# Nanobody swaps against a HIT domain-containing protein

The target was a HIT domain-containing protein, or possibly one domain of it.

Target sequence: MRYSKPIAESNPFTLDPRLAHDTLRLGALDLCDVLLFDDSRYDWVILVPRVADCVELLDLDADQQILLATEIKYISERLKQRQPSAKLNIGALGNVVSQLHVHILLRHPDDPAWPGPVWGHSPAQRHSNDSAAQRLADFREFLF

Starting nanobody: EVQLVESGGGLVQAGGSLRLSCVASGIILRVSDIAWYRQPPGNERDWVATIGVLRIRYADSVKGRFTVSRDNAKNTLYLQMNSLEPEDTATYYCWDGFDKIWGQGTLVTVSS

Predicted structure:
């Protein structure tokens, strides 16, 4: 499995600069980098498989697809445990950032975009530096 | 500044045991996928083991002999090496793939 041999890769994985700019780094799982989308209105996690040149889900091999599904389940369970009444939305949208990334976020009837999708609804409300630090510490505690 | 510092290397006789430490600063090991590598004299770095959130993985050559563990309170990663063989002689490194940071290494020499 390529994700278990990071140095031997001839074309190493690099996180897309737009994803890096728009997110806060939470940590890493076996396959994916774990990111928090920088919008204080939502509990919004993004998983990015550390696989070079990966654009579509089909670019992952069978073992990688199983591991991705396992990691989606892992994050989803922890988000739901924190807020059991929330609705999960899960999706991968590659029209702006083509690098494969999977959104996992909690939705509430009171959230700004409800009942529509969050994508394209309104500009993100970025965290302040102090708020970002508190959000990262909180999310790291319950996700890891 | 992210830094990884290995220690615990030394000379040990074949069949012996040794425990290596990797102390991290500037990162939280609990949320990181961190690996041990080794570089035998005159050779390339070889993957040894990785401790991840979901599972621990080992190279076939060390399975059953080496154990990786983590002490989150000390932000320290350990490599317990048992039943050491002369081919285990190498400089051992920690690797943080997330920040792309290597430690400086600690030398292990296994004598026959």
């Amino acid at each position: 499995m390529r994700y278990s041999k990071p140095i031997a890769e001839s074309n190493p994985f690099t996180l897309d600069p737009r994803l890096a700019h728009d997110t806060l780094r939470l940590g890493a799982l076996d396959l994916c980098d774990v990111l928090l989308f920088d919008d204080s209105r939502y509990d919004w996690v993004i998983l990015v498989p550390r696989v070079a040149d990966c654009v579509e889900l089909l670019d992952l091999d069978a073992d990688q697809q199983i591991l991705l599904a396992t990691e989606i389940k892992y994050i989803s369970e922890r988000l739901k445990q924190r807020q059991p009444s929330a609705k999960l939305n899960i999706g991968a949208l590659g029209n702006v950032v083509s690098q494969l990334h999977v959104h996992i976020l909690l939705r509430h009837p009171d959230d700004p975009a409800w009942p529509g999708p969050v994508w394209g609804h309104s500009p993100a409300q970025r965290h302040s530096n102090d708020s970002a630090a508190q959000r990262l510490a909180d999310f790291r505690e319950f996700l890891f | 500044e992210v830094q990884l510092v290995e220690s615990g290397g030394g000379l040990v006789q074949a069949g012996g045991s040794l425990r290596l430490s990797c102390v991290a600063s500037g990162i939280i090991l609990r949320v990181s996928d961190i690996a041990w590598y080794r570089q035998p004299p005159g050779n390339e770095r070889d993957w040894v083991a990785t401790i991840g959130v979901l599972r621990i993985r080992y190279a076939d050559s060390v399975k059953g002999r080496f154990t990786v563990s983590r002490d989150n309170a000390k932000n320290t990663l350990y490599l317990q090496m048992n039943s050491l063989e002369p081919e285990d002689t190498a400089t051992y490194y920690c690797w943080d793939g997330f920040d792309k940071i290597w430690g400086q290494g600690t030398l292990v020499t296994v004598s026959s």

The site centred on a strand and loop running from target Arg25 to Asp33. Around these lay helical residues, including Thr70, Tyr74 and Arg140, and loop residues such as Phe13, Arg50 and Phe144.

All structures and binding outcomes here were predicted by computer, not measured. Numbering is sequential along each chain and follows no antibody scheme. Swapped residues are always the nanobody's, and "the baseline" means the best design so far.

## Design 1

The swaps were methionine in place of Ile28, threonine in place of Val31 and glutamate in place of Asp33 in CDR1, plus tyrosine in place of Phe98 in CDR3. The starting nanobody could not be docked reliably, so the old contacts were unknown. The design underperformed in silico, and its own placement was too uncertain to explain why.

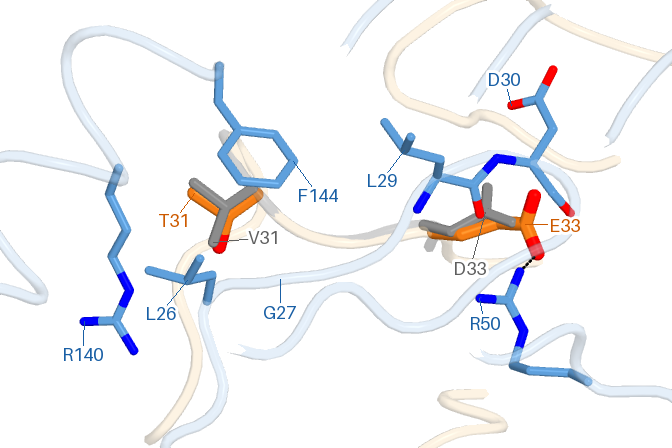
Threonine in place of Val31 and glutamate in place of Asp33, with target Gly27, Asp30 and Phe144; old side chains are gray, new ones orange and target residues blue. These views use one predicted model apiece and draw its polar contacts as dashes; the discussion ignores those that don't recur across predictions.

## Design 2

CDR1 received tyrosine in place of Arg30 and phenylalanine in place of Val31, neither of which had known contacts. The pair was expected to hurt. The two aromatic rings left the binding position unresolved.

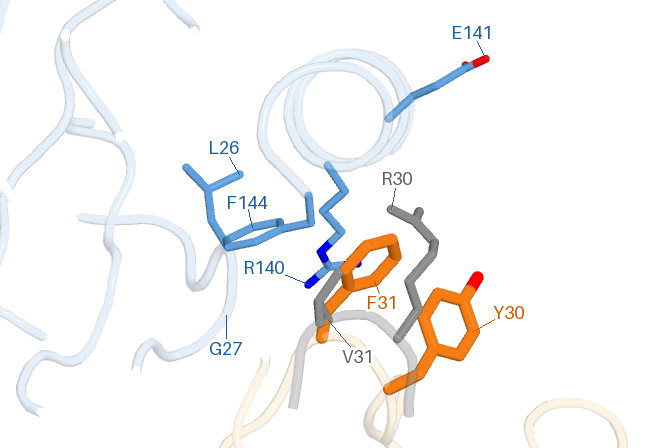
Tyrosine in place of Arg30 and phenylalanine in place of Val31, with target Arg140, Glu141 and Phe144.

## Design 3

Proline in place of Val31, proline in place of Arg55 and alanine in place of Phe98 altered all three CDRs, again at positions with unknown partners. The combination was predicted to be harmful. Proline restricts the backbone, but no dependable complex emerged to support an explanation.

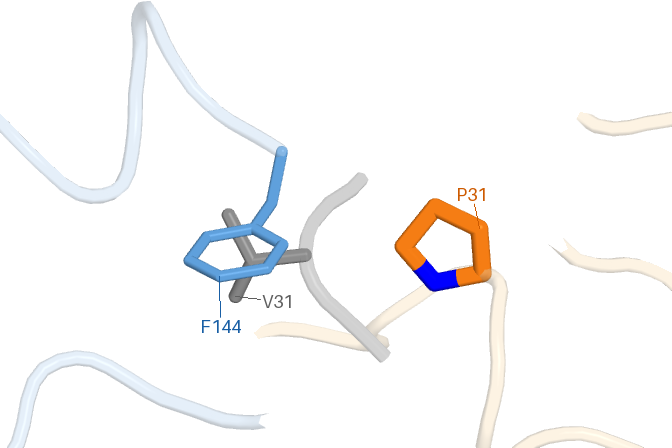
Proline in place of Val31, with target Phe144 and the old binder laid onto the new pose.

## Design 4

The only swap was isoleucine in place of Val31, whose partners were unknown. The modelled interface improved greatly, and this became the baseline. Ile31 rested against target Gly27, Arg140 and Phe144, and its backbone hydrogen-bonded to that of target Ala28. The extra carbon probably filled a nonpolar space, anchoring CDR1 against the strand.

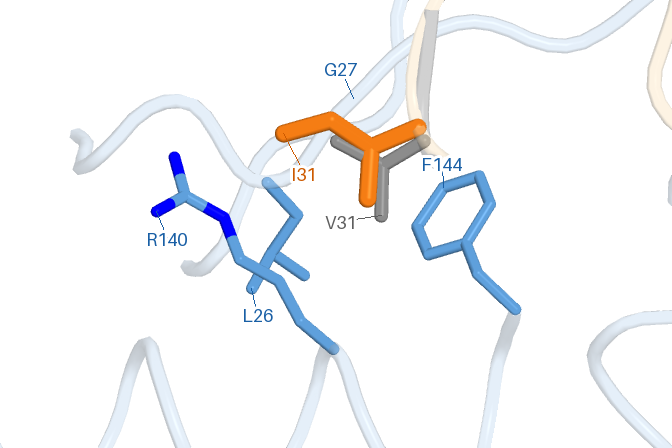
Isoleucine in place of Val31, with target Gly27, Arg140 and Phe144.

## Design 5

This design put alanine in place of Asp33, alanine in place of Gly97, leucine in place of Phe98 and arginine in place of Lys100. Binder Asp33 had paired with target Arg50 but sat near the like-charged target Asp30. Gly97 had no steady partner, Phe98 covered target Arg25 through Ala28, and Lys100 grazed target Phe13.

The set was predicted to be advantageous and was carried forward. In a shifted pose, Ala33 made a backbone hydrogen bond with target Ala28, while Leu98 stayed on the strand. Arg100 lay against target Phe13 and formed a salt bridge with target Asp33. These gains and reduced acidic repulsion may have outweighed the lost salt bridges, though no swap was isolated.

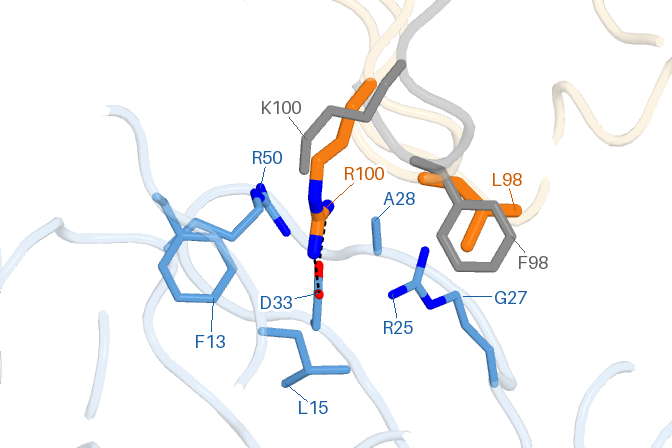
Leucine in place of Phe98 and arginine in place of Lys100, with target Phe13, Arg25 and Asp33.

## Design 6

Valine in place of Arg30 accompanied phenylalanine in place of Leu54 in CDR2. Arg30 had bonded to target Glu141 and the backbone of target Arg140, while Leu54 touched target Leu29, Thr70 and Tyr74. The pair was predicted to be tolerated, with no gain, so the baseline stood. Phe54 additionally reached target Glu71, perhaps offsetting the lost arginine bonds.

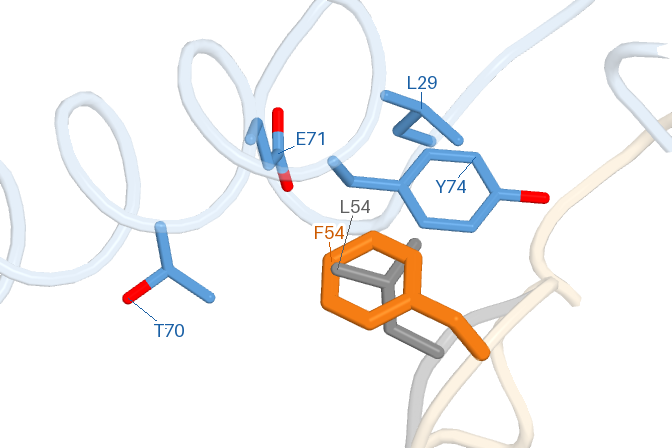
Phenylalanine in place of Leu54, with target Leu29, Thr70, Glu71 and Tyr74.

## Design 7

Next came tyrosine in place of Thr50, methionine in place of Arg55 and glutamine in place of Leu98. The first two had brushed target Asp30, and Leu98 had covered target Arg25, Gly27 and Ala28.

The modelled interface deteriorated. The nanobody shifted and gained hydrogen bonds to target Asp30, but Gln98 packed only against target Gly27, and Ala33 lost its backbone bond. The new polar contacts apparently could not replace the fit along the strand.

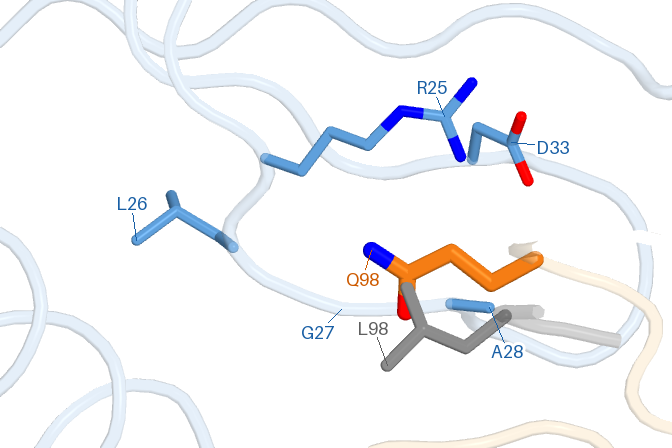
Glutamine in place of Leu98, with target Arg25, Gly27 and Ala28.

## Design 8

Tyrosine in place of Thr50 was paired with serine in place of Leu54. Thr50 had skimmed target Asp30, and Leu54 had met target Leu29, Thr70 and Tyr74. These swaps were predicted to be damaging. Tyr50 hydrogen-bonded to the backbone of target Asp30, but little Ser54 retained only target Tyr74, suggesting a cost in nonpolar packing.

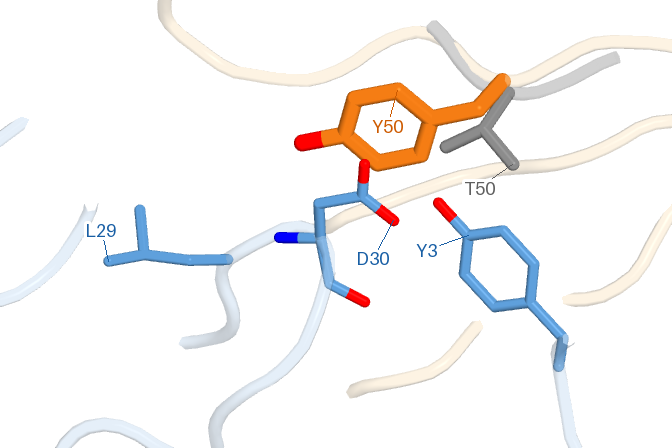
Tyrosine in place of Thr50, with target Tyr3, Leu29 and Asp30.

## Design 9

CDR2 took isoleucine in place of both Val53 and Leu54. Each had touched target Leu29 and Tyr74, with Val53 also reaching target Phe144 and Leu54 target Thr70.

This design outperformed the baseline in silico and replaced it. Ile53 kept the same partners, while Ile54 exchanged target Leu29 for Glu71. The pose moved, settling binder Thr50 onto target Asp30 and binder Arg57 onto target Leu67. The isoleucines may have fitted the helix surface more snugly.

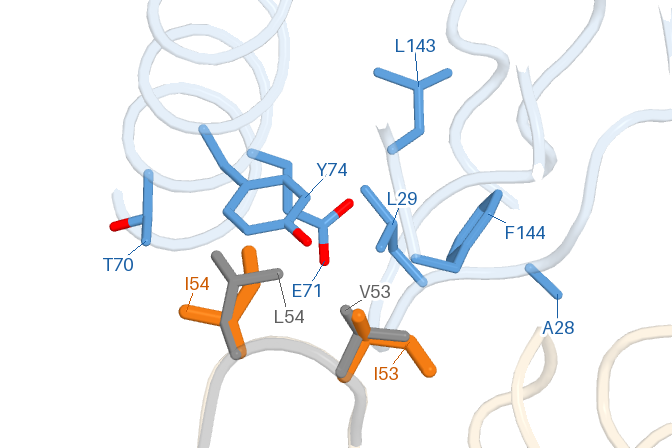
Isoleucine in place of Val53 and Leu54, with target Leu29, Thr70, Tyr74 and Phe144.

## Design 10

The swaps were asparagine in place of Arg30, leucine in place of Ile31, arginine in place of Thr50 and aspartate in place of Arg57. The first two had contacted target Arg140, and the others target Asp30.

Together they were predicted to be harmless but no better, and were not kept. Leu31 preserved most of isoleucine's contacts. Asp57 turned a salt bridge with target Asp30 into a like-charge encounter, possibly balanced by new backbone bonds from Ile53 and Ile54 to that residue as the pose shifted.

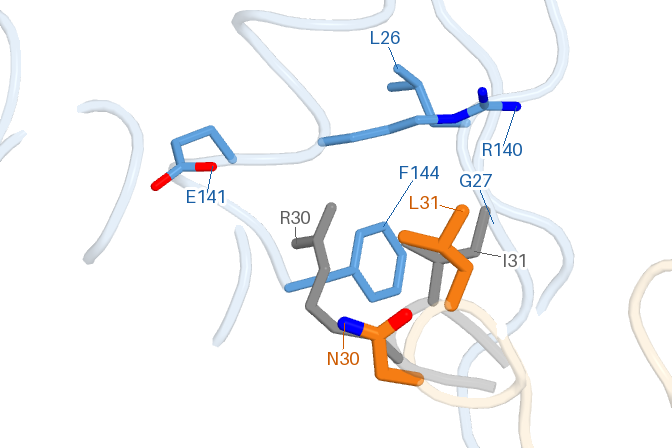
Asparagine in place of Arg30 and leucine in place of Ile31, with target Gly27, Arg140 and Phe144.

## Design 11

Valine in place of Ala33 enlarged a residue that touched target Leu29 and shared a backbone bond with target Ala28. This swap was expected to hurt. Val33 pressed against both, while binder Thr50, Ile54 and Arg57 each lost a packing contact. Its branched side chain probably nudged CDR2 out of position.

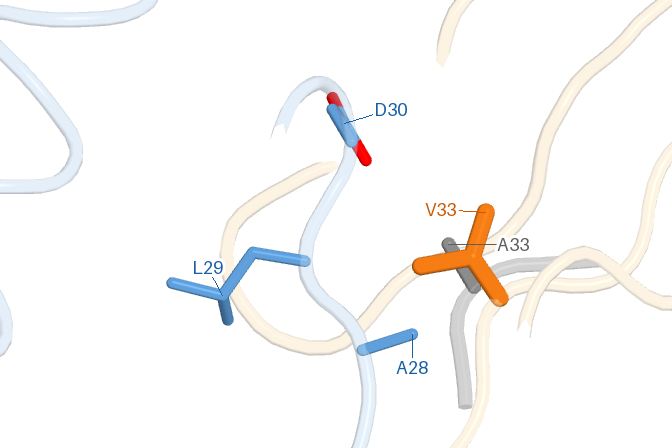
Valine in place of Ala33, with target Ala28, Leu29 and Asp30.

## Design 12

This design carried threonine in place of Ser32, lysine in place of Arg55 and phenylalanine in place of Leu98. Ser32 had grazed target Ala28, Arg55 had grazed target Leu67, and Leu98 had lain over target Gly27 and Ala28.

The trio was predicted to be helpful and entered the baseline. Thr32 and Lys55 remained peripheral, whereas Phe98 added packing against target Arg25. The broader ring was a plausible cause, but was not tested alone.

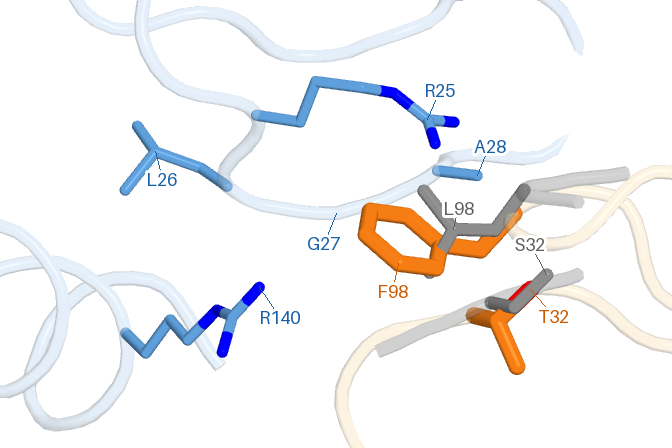
Phenylalanine in place of Leu98 and threonine in place of Ser32, with target Arg25, Gly27 and Ala28.

## Design 13

Leucine in place of Ile54 joined glycine in place of Ala97 and methionine in place of Phe98. Ile54 had rested on the target helix around Tyr74, Ala97 had brushed target Ala28, Asp33 and Arg50, and Phe98 had covered the strand.

The modelled interface deteriorated sharply. Leu54 lost target Glu71, Met98 lost target Ala28, and binder Ile53 lost target Tyr74. Small packing losses on both patches may have compounded, although they hardly explained so large a drop.

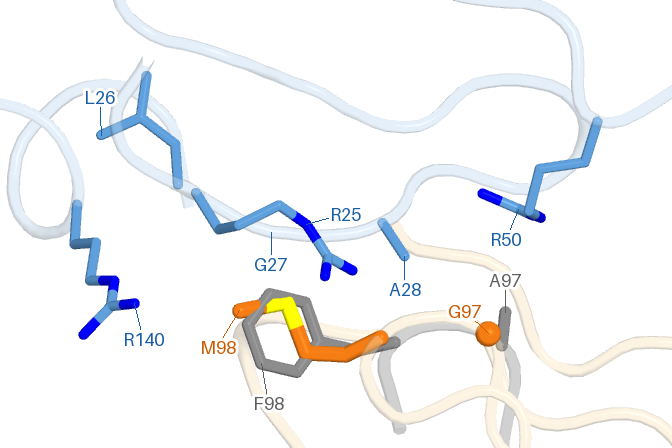
Methionine in place of Phe98 and glycine in place of Ala97, with target Arg25, Ala28 and Arg50.

## Design 14

The nanobody received lysine in place of Arg30, histidine in place of Thr50, arginine in place of Phe98 and histidine in place of Arg100. Their respective target partners had been Arg140, Asp30, the strand, and Phe13 with Asp33.

The design underperformed badly in silico. In a shifted pose, Arg98 brought positive charge near target Arg25 and Arg140, and His100 lacked the salt bridge to target Asp33. Both electrostatic changes probably contributed.

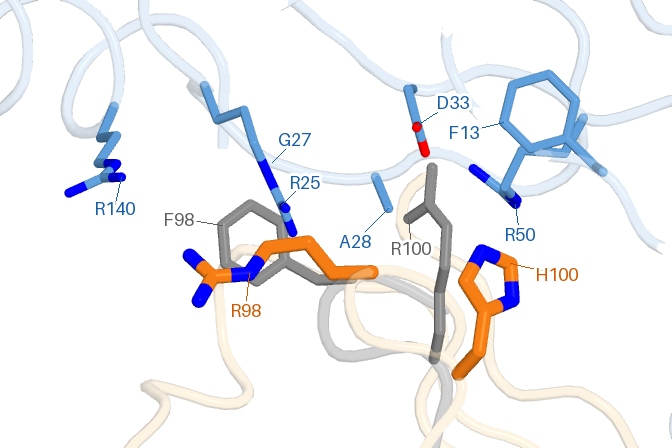
Arginine in place of Phe98 and histidine in place of Arg100, with target Phe13, Arg25, Asp33 and Arg140.

## Design 15

Tyrosine in place of Arg30 came with histidine in place of Ala33 and isoleucine in place of Ala97. Arg30 and Ala33 had bonded to the target backbone at Arg140 and Ala28, respectively, and Ala97 had made only light contacts. The set was predicted to be highly damaging. No reliable docking remained, perhaps because the alanine positions had no room for bulk.

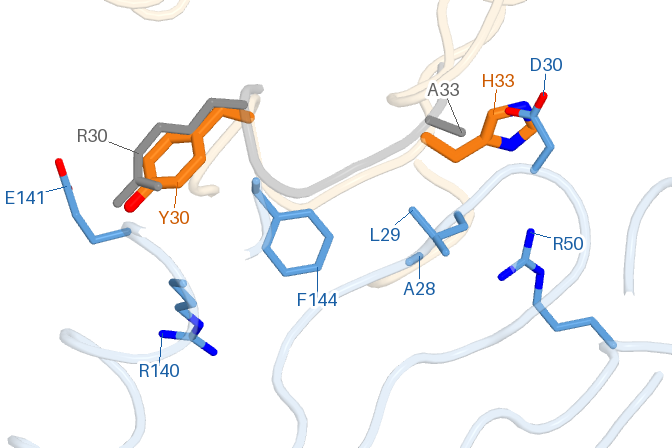
Histidine in place of Ala33 and tyrosine in place of Arg30, with target Ala28, Asp30 and Arg140.

## Design 16

Phenylalanine in place of Arg30 changed a residue hydrogen-bonded to the backbone of target Arg140. The swap was expected neither to help nor to hurt, and the baseline stayed. The ring lay against target Arg140 and Phe144, apparently an even trade for the bond.

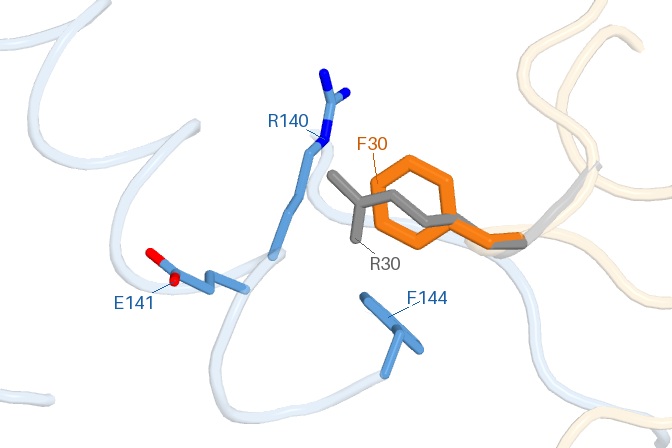
Phenylalanine in place of Arg30, with target Arg140, Glu141 and Phe144.

## Design 17

The swaps were valine in place of Ile31, leucine in place of Ile53, threonine in place of Phe98 and aspartate in place of Arg100. Both isoleucines had touched target Phe144, Phe98 had covered the strand, and Arg100 had paired with target Asp33.

The combination was predicted to be very harmful, and the nanobody's placement became uncertain. Shortening residue 31 undid Design 4, though the lost ring and reversed charge could also have mattered.

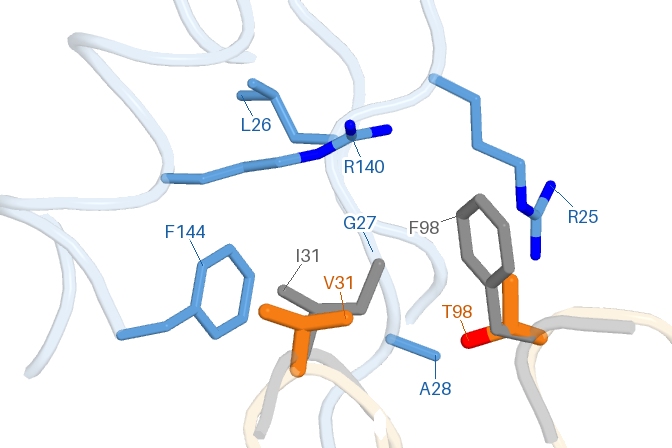
Threonine in place of Phe98 and valine in place of Ile31, with target Arg25, Gly27 and Phe144.

## What the predictions favored

Design 12 was the best overall. It far outperformed the start in silico and had a confidently modelled interface.

Final nanobody: EVQLVESGGGLVQAGGSLRLSCVASGIILRITAIAWYRQPPGNERDWVATIGIIKIRYADSVKGRFTVSRDNAKNTLYLQMNSLEPEDTATYYCWDAFDRIWGQGTLVTVSS

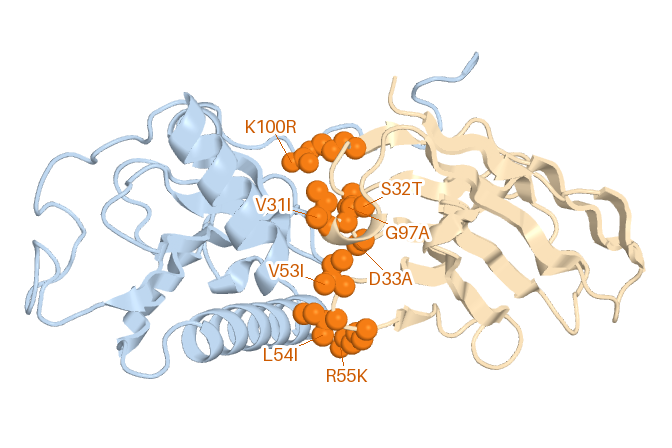
The final complex, with the target pale blue, the binder pale orange and side chains that differ from the start as orange spheres.

The predictions favored backbone hydrogen bonds from binder positions 31, 33 and 98 to the target strand, surrounded by nonpolar packing. Isoleucine at 31 had the clearest support, and leucine was tolerated there in one combination. Position 33 favored a small alanine, whereas position 30 accepted varied side chains.

Evidence elsewhere came from combined swaps. It favored isoleucines at 53 and 54 against target Tyr74, phenylalanine at 98 over the strand, and arginine at 100 beside target Phe13 and Asp33. Binder Thr50 and Arg57 completed the interface at target Asp30, but appeared replaceable.

The predictions argued against valine at 31 and extra bulk at 33. Less directly, they also disfavored serine at 54, polar or charged residues at 98, and giving up the salt bridge at 100.